Researcher: The target is the HIRAN domain-containing protein from Candidatus Lokiarchaeota archaeon, and the sequence shown may be a single domain of it.
Target sequence: MGSHNKGLLDVNEVYHTQIVGIYYTGNGYYIKGLPKKSQLDLVPEPENKYDDHAVKVMHEGKKLGYIPKGENRRIFKTIRESKVDVMCLLGKYRPSSSGSKYSSSDSFSPERADITIHTYTSKVEWRPVDFVPEDGMAF
Starting binder, a minibinder: MFEIKLTIEGPAGGGGRYEKTYTIEIYGEPTPEMQELIDKIEKLAAELSEMDDVNSEEFDDKLDEAEKYVKELAKLVEKYNKEQAQ

This is the structural model for those sequences.
């Protein structure tokens, strides 16, 4: 087939996930200060003793946390294969919440940050401003 | 001009969500042959959405199977579009 109509098949792959383990980095305040849609770095950590598919989330050299273990395998392999472009965009920061009493018991919810991870099968150059998440609203 | 839009979704464990959307431009209505592939893809997408572990080889294999049919569909549409341009 010739290249007369390249781009007839458009593929958009998206993970809606979060950054976990933020507390252990000490960088929750830094994440809270980042604009929404900030581009984050995903760095495979195959040497991780507890998770051989661990993927760190970084920004400008700062460790922000990890992709959850139950969601990281395909992301890890995609990055390592290096056949597609990967973009990770910051969403809403969610502060920790805990119970009202001394023992902060059953209601603890650790801090997290929402992210979207987009992958493309071709090396198409694009800018974050030109790629708007769904729902049709311009920002 | 019309579009065929196919979405494969799955839970990503830990409360997350995975989706992969294929958009194919078509210059008319899908043919019966195209519709047969669309039905196969939608069946696979339904099966994928019922799986508990998107972090598994089984999920990856089934997603690859669905993607094979998507690529086959894209070839049929490309041929159809060229014939419609005649």
């Amino acid at each position: 087939m010739g290249s007369h109509n390249k781009g007839l098949l458009d593929v958009n792959e998206v993970y809606h996930t979060q950054i976990v383990g933020i507390y252990y980095t000490g960088n929750g305040y830094y994440i809270k200060g980042l604009p929404k849609k900030s581009q984050l770095d995903l760095v495979p950590e195959p040497e991780n003793k507890y998770d051989d598919h661990a993927v760190k989330v970084m920004h400008e050299g700062k460790k922000l946390g990890y992709i959850p273990k139950g969601e990281n395998r395909r992301i890890f392999k995609t990055i390592r294969e290096s056949k597609v472009d990967v973009m990770c965009l910051l969403g809403k920061y969610r502060p920790s919440s805990s119970g009202s009493k001394y023992s902060s018991s059953d209601s603890f919810s650790p801090e997290r940050a929402d992210i979207t991870i987009h992958t493309y099968t071709s090396k198409v150059e694009w800018r974050p401003v030109d790629f708007v998440p769904e729902d049709g609203m311009a920002f | 001009m019309f579009e065929i839009k196919l979405t494969i979704e799955g839970p990503a464990g830990g409360g997350g969500r995975y989706e992969k959307t294929y958009t194919i431009e078509i210059y008319g209505e899908p043919t019966p042959e195209m519709q047969e592939l669309i039905d196969k893809i939608e069946k696979l997408a339904a099966e994928l959405s019922e799986m508990d572990d998107v972090n598994s080889e089984e999920f990856d294999d089934k997603l690859d199977e669905a993607e094979k049919y998507v690529k086959e569909l894209a070839k049929l549409v490309e041929k159809y579009n060229k014939e419609q341009a005649q």
All structures and binding outcomes discussed here are calculated; none has been measured.

Researcher: The first substitution is Leu63Val, in the binder's second helix, which trades leucine for a slightly smaller nonpolar residue. Is the variant predicted to gain or lose affinity relative to the starting design?

Modeller: It is predicted to lose affinity, by a plain margin, so the starting design remains the current lead. Binder Leu63 packs against target Arg74, and Val63 still does. Nearby, binder Asp60 gives up its salt bridge with target Arg73 and rests on target Lys77, while binder Asp64 picks up a salt bridge with target Arg74. My inference is that the smaller valine covers Arg74 less well.

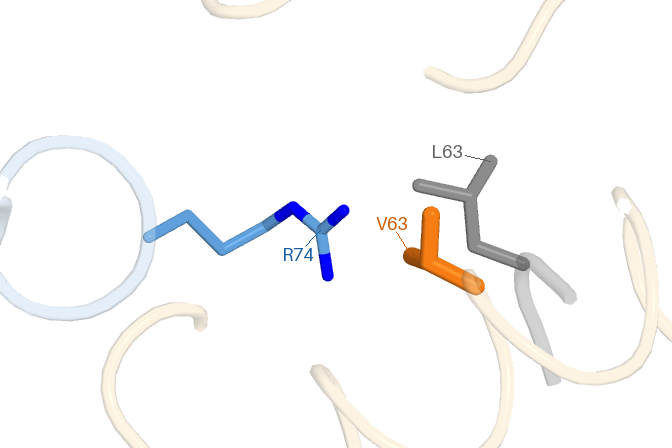
Close-up of Leu63Val, with the old side chain in gray, the new one in orange and target Arg74 in blue. The close-ups each come from a single predicted structure, whose polar contacts are dashed; the text follows the consensus of the predictions, so the two can differ.

Researcher: Next come three together: Gly16Tyr in the second strand, Asn55Tyr in the loop before the second helix, and Glu78Phe late in that helix. All three bring in a large aromatic ring. Is this variant predicted to be an improvement on the current lead?

Modeller: No, a large step backward in the predictions, and the lead stands. The model finds no binding arrangement it trusts, so there are no new contacts to read. In the lead, Gly16 lightly touches target His16 and Glu71, and Glu78 packs on target Leu8. Asn55 does more: its side chain hydrogen-bonds to the backbone of target Lys69, Asn72 and Arg73. Tyrosine is much bulkier and lacks asparagine's amide, which may cost that network, but the three changes can't be separated.

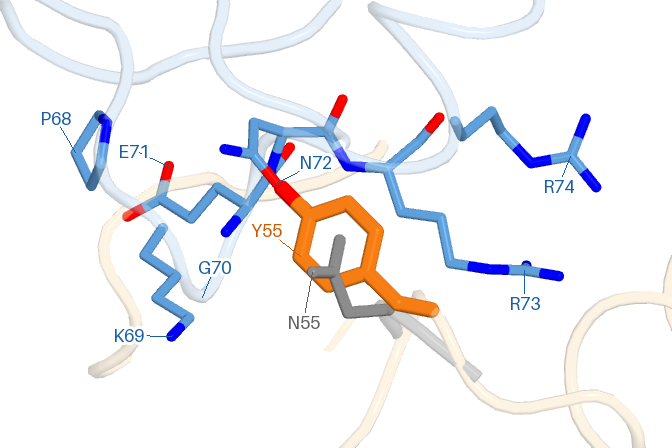
Close-up of Asn55Tyr, with the variant laid onto the earlier design's pose, beside target residues Pro68 to Arg74.

Researcher: Another trio: Lys20Met in the second strand, Asn55Asp in the loop, and Asp60Ala in the second helix. Two charges go and one arrives. Can this set be regarded as beneficial for predicted engagement of the target?

Modeller: No, it is predicted to be strongly detrimental, and the lead is unchanged. Again no trustworthy pose emerges. What is at stake is clear from the lead: Lys20 packs on target Val11 and Glu13, Asn55 holds the target backbone, and Asp60 forms salt bridges with target Arg73 and Arg74. Alanine can't form a salt bridge, so losing Asp60's charge is one plausible cost, though nothing here isolates it.

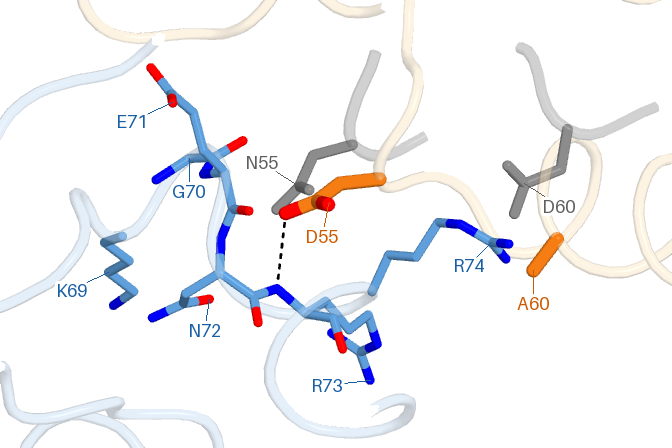
Close-up of Asn55Asp and Asp60Ala, with target residues Lys69 to Arg74.

Researcher: Now Ala12Arg, in a loop ahead of the second strand, with Asp60Leu in the second helix and Lys82Glu near that helix's end. How is binding predicted to shift, if at all?

Modeller: It shifts sharply downward in the predictions, so nothing is carried forward. Ala12 packs on target Glu71, whereas Arg12 finds no lasting contact. Leu60 still packs on target Arg74 but loses both salt bridges. Glu82 only grazes target Ser3, where Lys82 had no steady contact. Binder Glu67 gains a salt bridge with target Arg74, and Asn55 loses its bond to the backbone of target Asn72. A nonpolar residue facing two arginines is a likely weakness, but the blame remains shared.

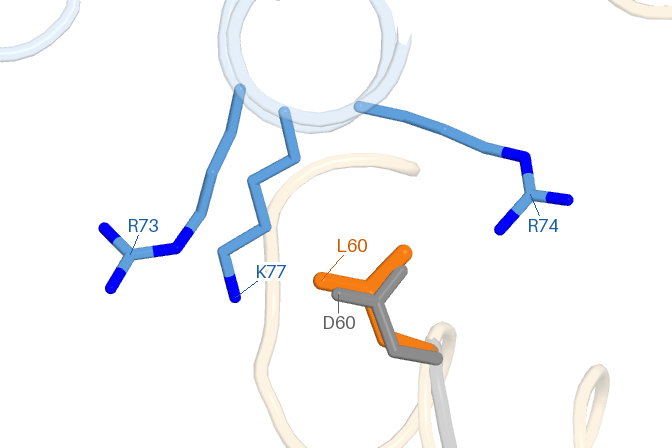
Close-up of Asp60Leu, with target residues Arg73, Arg74 and Lys77.

Researcher: A single change now: Tyr18Leu, in the second strand, swapping an aromatic residue with a hydroxyl for a purely nonpolar one. Would this variant be expected to bind more weakly than the current lead, or more strongly?

Modeller: More weakly, most likely, by a plain margin, and the lead keeps Tyr18. The tyrosine hydrogen-bonds to target Glu13 and packs on target Glu13, Tyr15 and Arg74. Leu18 keeps the packing on Glu13 and Tyr15 but loses the hydrogen bond and the contact with Arg74. Leucine has no polar group to replace that bond, which may be part of the cost.

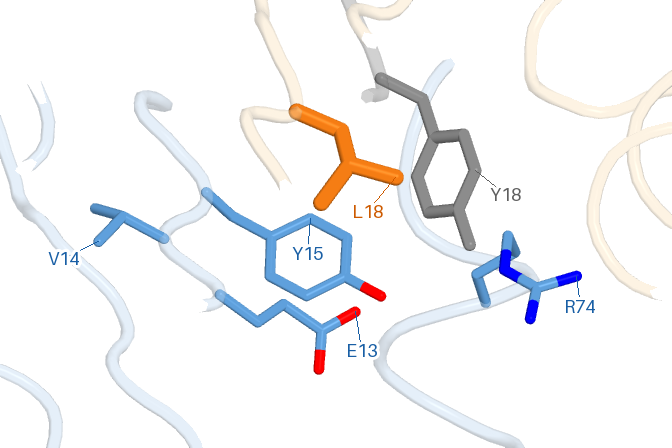
Close-up of Tyr18Leu, with target residues Glu13, Val14, Tyr15 and Arg74.

Researcher: Then Met1Gln, at the very start of the binder, in a loop. A nonpolar side chain becomes a polar one. Is this variant predicted to be the better binder?

Modeller: Yes, predicted better, by a plain margin, and Met1Gln becomes the current lead. The contacts don't explain it: neither Met1 nor Gln1 holds a steady contact with the target. The gain is best taken as a computed result without a visible cause at the interface.

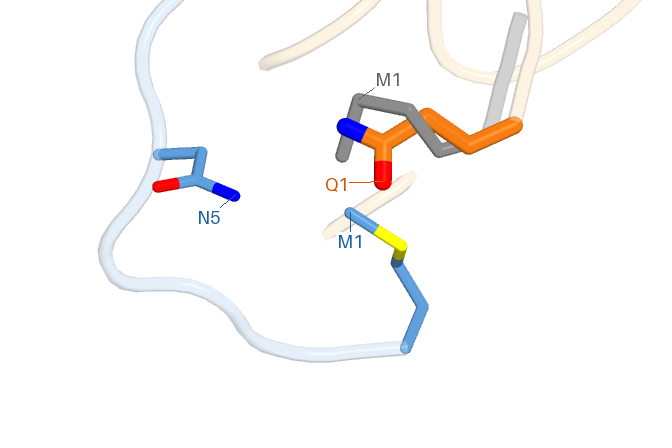
Close-up of Met1Gln, with the old binder laid onto the new pose, near target residues Met1 and Asn5.

Researcher: Building on that lead: Lys5Ile in the first strand, Lys20Arg in the second strand, and Leu63Ile in the second helix. Does the variant gain or lose predicted affinity?

Modeller: It loses a great deal of affinity, according to the predictions, and the lead stays put. Position 5 has no steady target contact before or after. In the lead, Lys20 packs on target Val11 and Glu13 and forms a salt bridge with Glu13, despite sitting near the like charge of target Arg74. Arg20 keeps the salt bridge and the awkward neighbor but loses Val11. Ile63 still packs on Arg74. The whole pose shifts, and the backbone hydrogen bond from binder Gly16 to target Glu71 disappears. New contacts from binder Val54, Asn55 and Asp60, to target Glu71, Asn72 and Lys77 respectively, don't rescue it. Arginine preserves the positive charge, so charge alone doesn't account for the result.

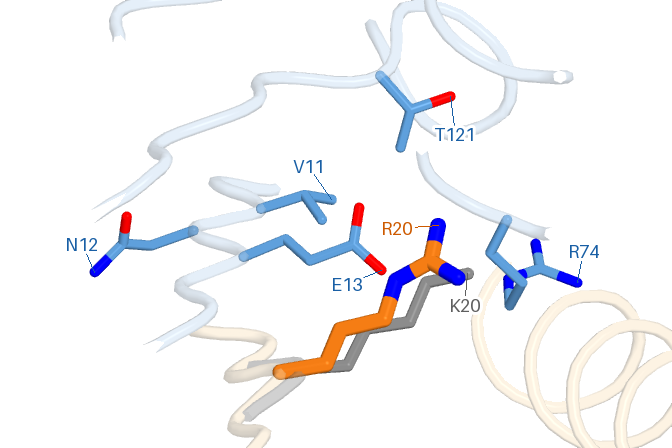
Close-up of Lys20Arg, with target residues Val11, Asn12, Glu13, Arg74 and Thr121.

Researcher: Next, Ile4Leu in the first strand, with Arg17His and Thr23Asp in the second. Is this predicted to be an improvement on the current lead?

Modeller: No, a large step backward as modelled, and none of it is kept. Position 4 lacks steady target contact either way. His17 retains Arg17's backbone pairing with target His16 and the packing there, and Asp23 retains Thr23's backbone pairing with target Asp10. Even so, the pose shifts: Gly16 loses its bond to target Glu71, binder Gly13 gains one, and Lys20 comes off target Val11. Asp23 does place a negative charge near an aspartate, a possible source of repulsion, but the trio leaves that unproven.

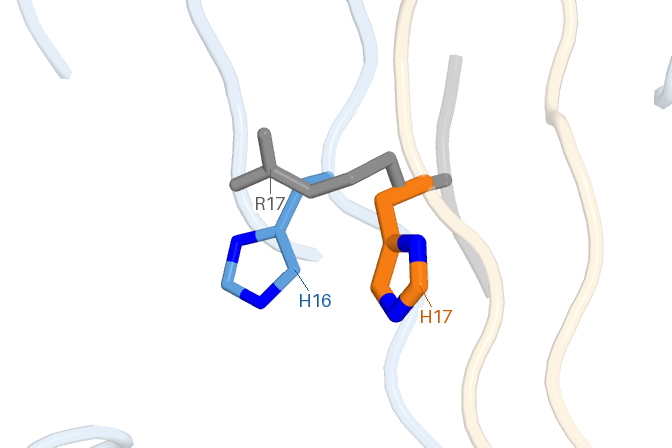
Close-up of Arg17His, with target His16.

Researcher: Now Ile4Lys in the first strand, plus Glu19Ile and Glu25Ser in the second. Can these be regarded as beneficial for predicted engagement?

Modeller: No, strongly detrimental by prediction, so the lead holds. Glu19 pairs backbone to backbone with target Val14; Ile19 loses that and merely brushes Val14 and His16. Ser25 actually gains backbone pairing with target Leu8, where Glu25 had only slight contact with Lys6 and Leu8. Lys4, like Ile4, has no steady target contact. The pose moves, costing Gly16 its bond to target Glu71, while Ala12 packs on Glu71 and Asp60 bridges to target Lys77. The broken pairing at position 19 may matter, but it isn't isolated.

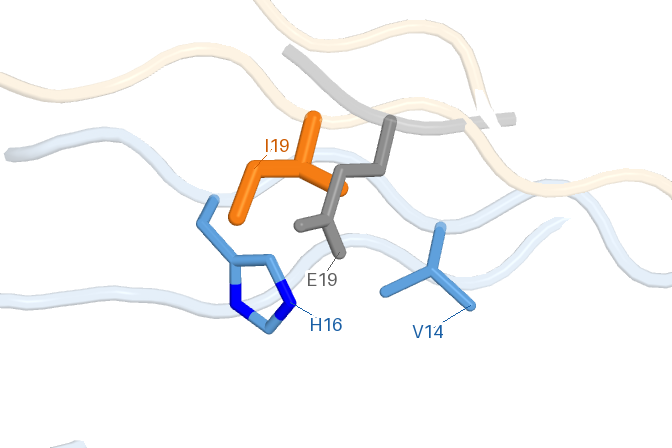
Close-up of Glu19Ile, with the old binder laid onto the new pose, near target residues Val14 and His16.

Researcher: Three in the second strand: Arg17Leu, Glu19Ile and Thr23Ala. All replace polar or charged side chains with nonpolar ones. How is binding predicted to shift?

Modeller: Far downward, on the predictions, and the lead is untouched. Here the backbone pairings survive at all three positions, with target His16, Val14 and Asp10 in turn, and Leu17 still packs on His16. Yet the pose shifts, Gly16's bond to target Glu71 gives way to one from Gly13, and Lys20 loses target Val11. Intact strand pairing is evidently not enough; the loss of three polar side chains may contribute, though the contacts don't show how.

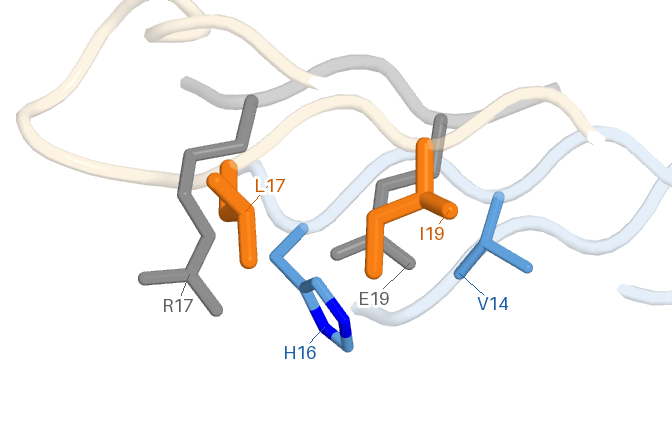
Close-up of Arg17Leu and Glu19Ile, with target residues Val14 and His16.

Researcher: Next, Leu6Ile in the first strand, Glu42Gln in the first helix, and Glu57Ala in the second helix. Would this variant be expected to bind more weakly than the lead, or more strongly?

Modeller: Probably neither; the two are predicted to be roughly equal, and the lead is retained. Positions 6 and 42 have no steady target contact before or after. Glu57 packs on target Arg73 and forms a salt bridge with it, while Ala57 hardly meets it. Meanwhile Asn55 gains a bond to the backbone of target Arg74 but loses its packing on Gly70, and Asp60 gains a salt bridge with target Lys77. Those gains may offset the lost charge pair.

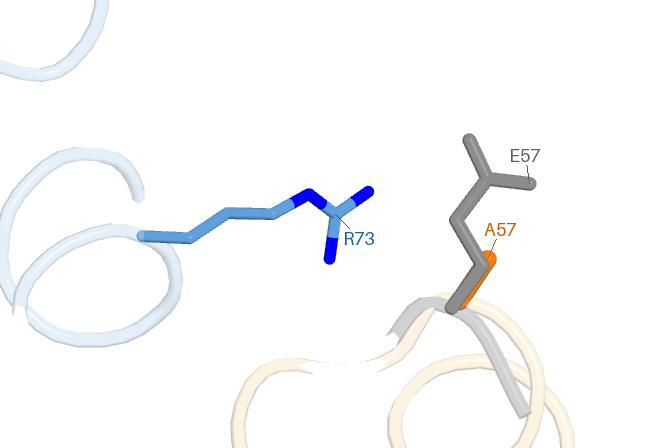
Close-up of Glu57Ala, with target Arg73.

Researcher: Position 18 returns with Tyr18Ile in the second strand, alongside Lys71Asp and Glu72Ser in the second helix. Is this variant predicted to be the better binder?

Modeller: Yes, predicted better, by a plain margin, and all three substitutions join Met1Gln in the current lead. Tyr18 hydrogen-bonds to target Glu13 and packs on Glu13 and Tyr15; Ile18 packs on Glu13 and Arg74 instead. Lys71 had no steady contact, but Asp71 forms a salt bridge with target Lys123, a sensible pairing of opposite charges. Ser72, like Glu72, makes no steady contact. Elsewhere, Arg17 gains a hydrogen bond to target His16, while Val54 packs on target Tyr15 and Asn55 hydrogen-bonds to it. Tyr22 loses target Leu9, and Asn55 loses Gly70. The credit belongs to the set, since no variant separates its members.

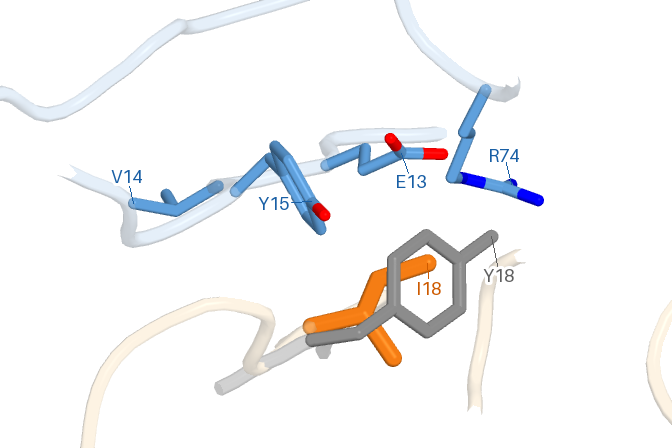
Close-up of Tyr18Ile, with target residues Glu13, Val14, Tyr15 and Arg74.

Researcher: On that lead, Thr21Ile, in the middle of the second strand: a polar residue becomes a larger nonpolar one. Does predicted affinity rise or fall?

Modeller: It falls heavily in the predictions, and Thr21 stays. Thr21 pairs backbone to backbone with target Asn12; with Ile21 the model offers no pose worth trusting. Isoleucine has a backbone too, so the lost pairing doesn't explain itself. The added nonpolar bulk may be poorly suited to this spot.

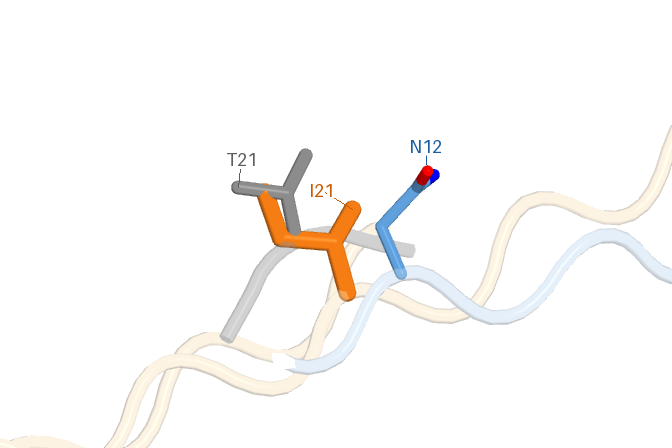
Close-up of Thr21Ile, with target Asn12.

Researcher: Another single change: Glu57Asp, in the second helix, which keeps the negative charge on a shorter side chain. Is it predicted to be an improvement on the current lead?

Modeller: No, roughly equal by prediction, so it isn't adopted. Glu57 scarcely meets target Arg73 in this lead, and Asp57 forms a salt bridge with it. The extra charge pair brings no predicted benefit, perhaps because it is exposed to water, though the contacts can't settle that.

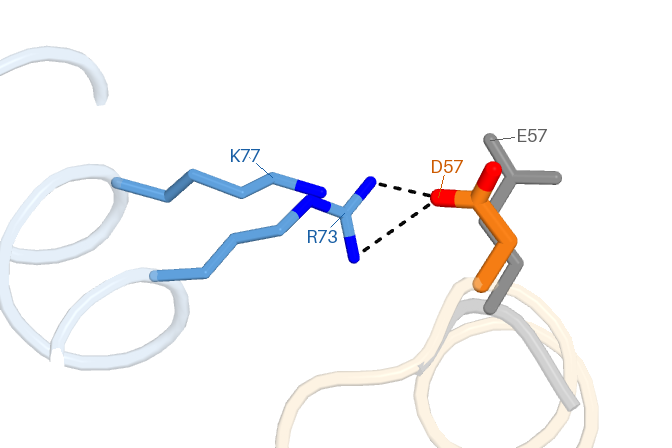
Close-up of Glu57Asp, with target residues Arg73 and Lys77.

Researcher: Glu57Asp comes back, now with Arg17Tyr and Lys20Arg, both in the second strand. Can this combination be regarded as beneficial for predicted binding?

Modeller: No, it is predicted to be severely detrimental, and the lead remains. Tyr17 keeps the backbone pairing and packing with target His16 but loses Arg17's additional hydrogen bond to it. Arg20 reproduces Lys20's contacts with target Val11 and Glu13, including the salt bridge, and Asp57 again bridges to Arg73. The pose shifts, however: Ile18 leaves target Glu13 and Arg74 for Tyr15, and Val54 loses Tyr15. Leu63 and Asp64 both gain contact with target Arg74. Because Glu57Asp alone is roughly neutral, suspicion falls on the other two, alone or in combination.

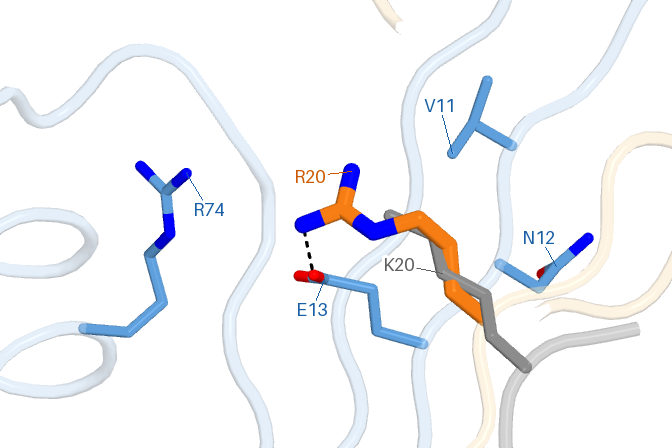
Close-up of Lys20Arg in the combined variant, with target residues Val11, Asn12, Glu13 and Arg74.

Researcher: Then Lys20Asn by itself, in the second strand, giving up a long charged side chain for a short neutral one. How is binding predicted to shift?

Modeller: Far downward, as computed, and Lys20 is kept. The lysine packs on target Val11 and Glu13 and forms a salt bridge with Glu13. With Asn20, no credible pose results. Asparagine carries no charge to pair with Glu13, which is the likeliest reason.

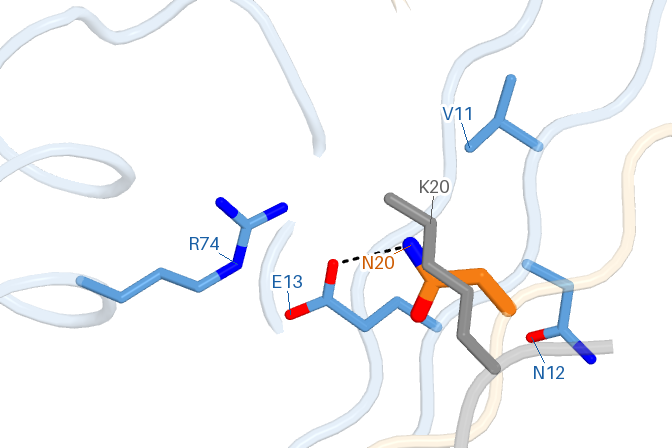
Close-up of Lys20Asn, with target residues Val11, Asn12, Glu13 and Arg74.

Researcher: Which design finishes as the overall best?

Modeller: The one carrying Met1Gln, Tyr18Ile, Lys71Asp and Glu72Ser. It is predicted to bind far better than the starting design, with a confidently modelled interface.
Final binder: QFEIKLTIEGPAGGGGRIEKTYTIEIYGEPTPEMQELIDKIEKLAAELSEMDDVNSEEFDDKLDEAEKYVDSLAKLVEKYNKEQAQ

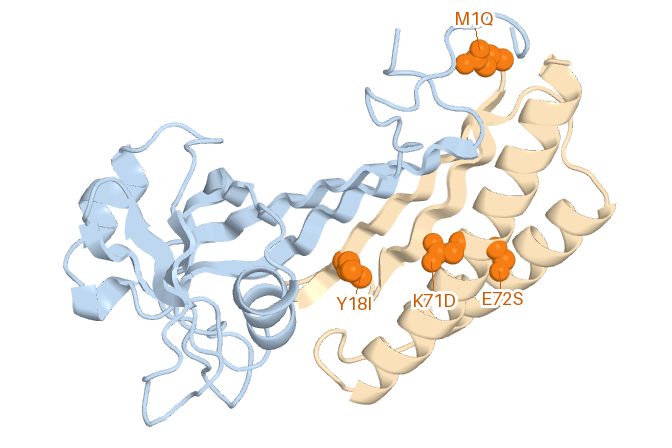
The whole final complex, with the target in pale blue, the binder in pale orange and the side chains that differ from the start as orange spheres.

Researcher: What, then, does this target want from a binder?

Modeller: The predictions favor a binder strand, residues 16 to 25, that pairs along target residues 8 to 16. Within it, position 20 wants lysine, placed between target Val11 and Glu13: asparagine alone is predicted to be far worse, and arginine appears only in combinations that fail badly. Position 21 favors threonine over isoleucine. Position 18 is subtler. Leucine alone is predicted to be worse than tyrosine, yet isoleucine belongs to a favorable trio, so shape may matter as much as polarity.

Beside the strand, target Arg73 and Arg74 call for polar and acidic partners. Asn55 reaches the target backbone, and Asp60 bridges to both arginines; every set that replaces either is predicted to be far worse, though none isolates them. Position 57 is forgiving. Leucine is preferred to valine at 63, and an acid at 71 can meet target Lys123. Small or nonpolar residues, Ile24, Val70 and Ala74, suit target Leu9, although no variant tests them.

What the predictions advise against is neutralizing Lys20 or putting isoleucine at 21. With less certainty, because the changes came in groups, they also disfavor bulk at Gly16 and replacing Arg17 or Glu19. Keeping the strand pairing is not sufficient, as several variants that retain it still shift and are predicted to bind much less well. And Met1Gln is a reminder that a predicted gain can come with no contact to explain it.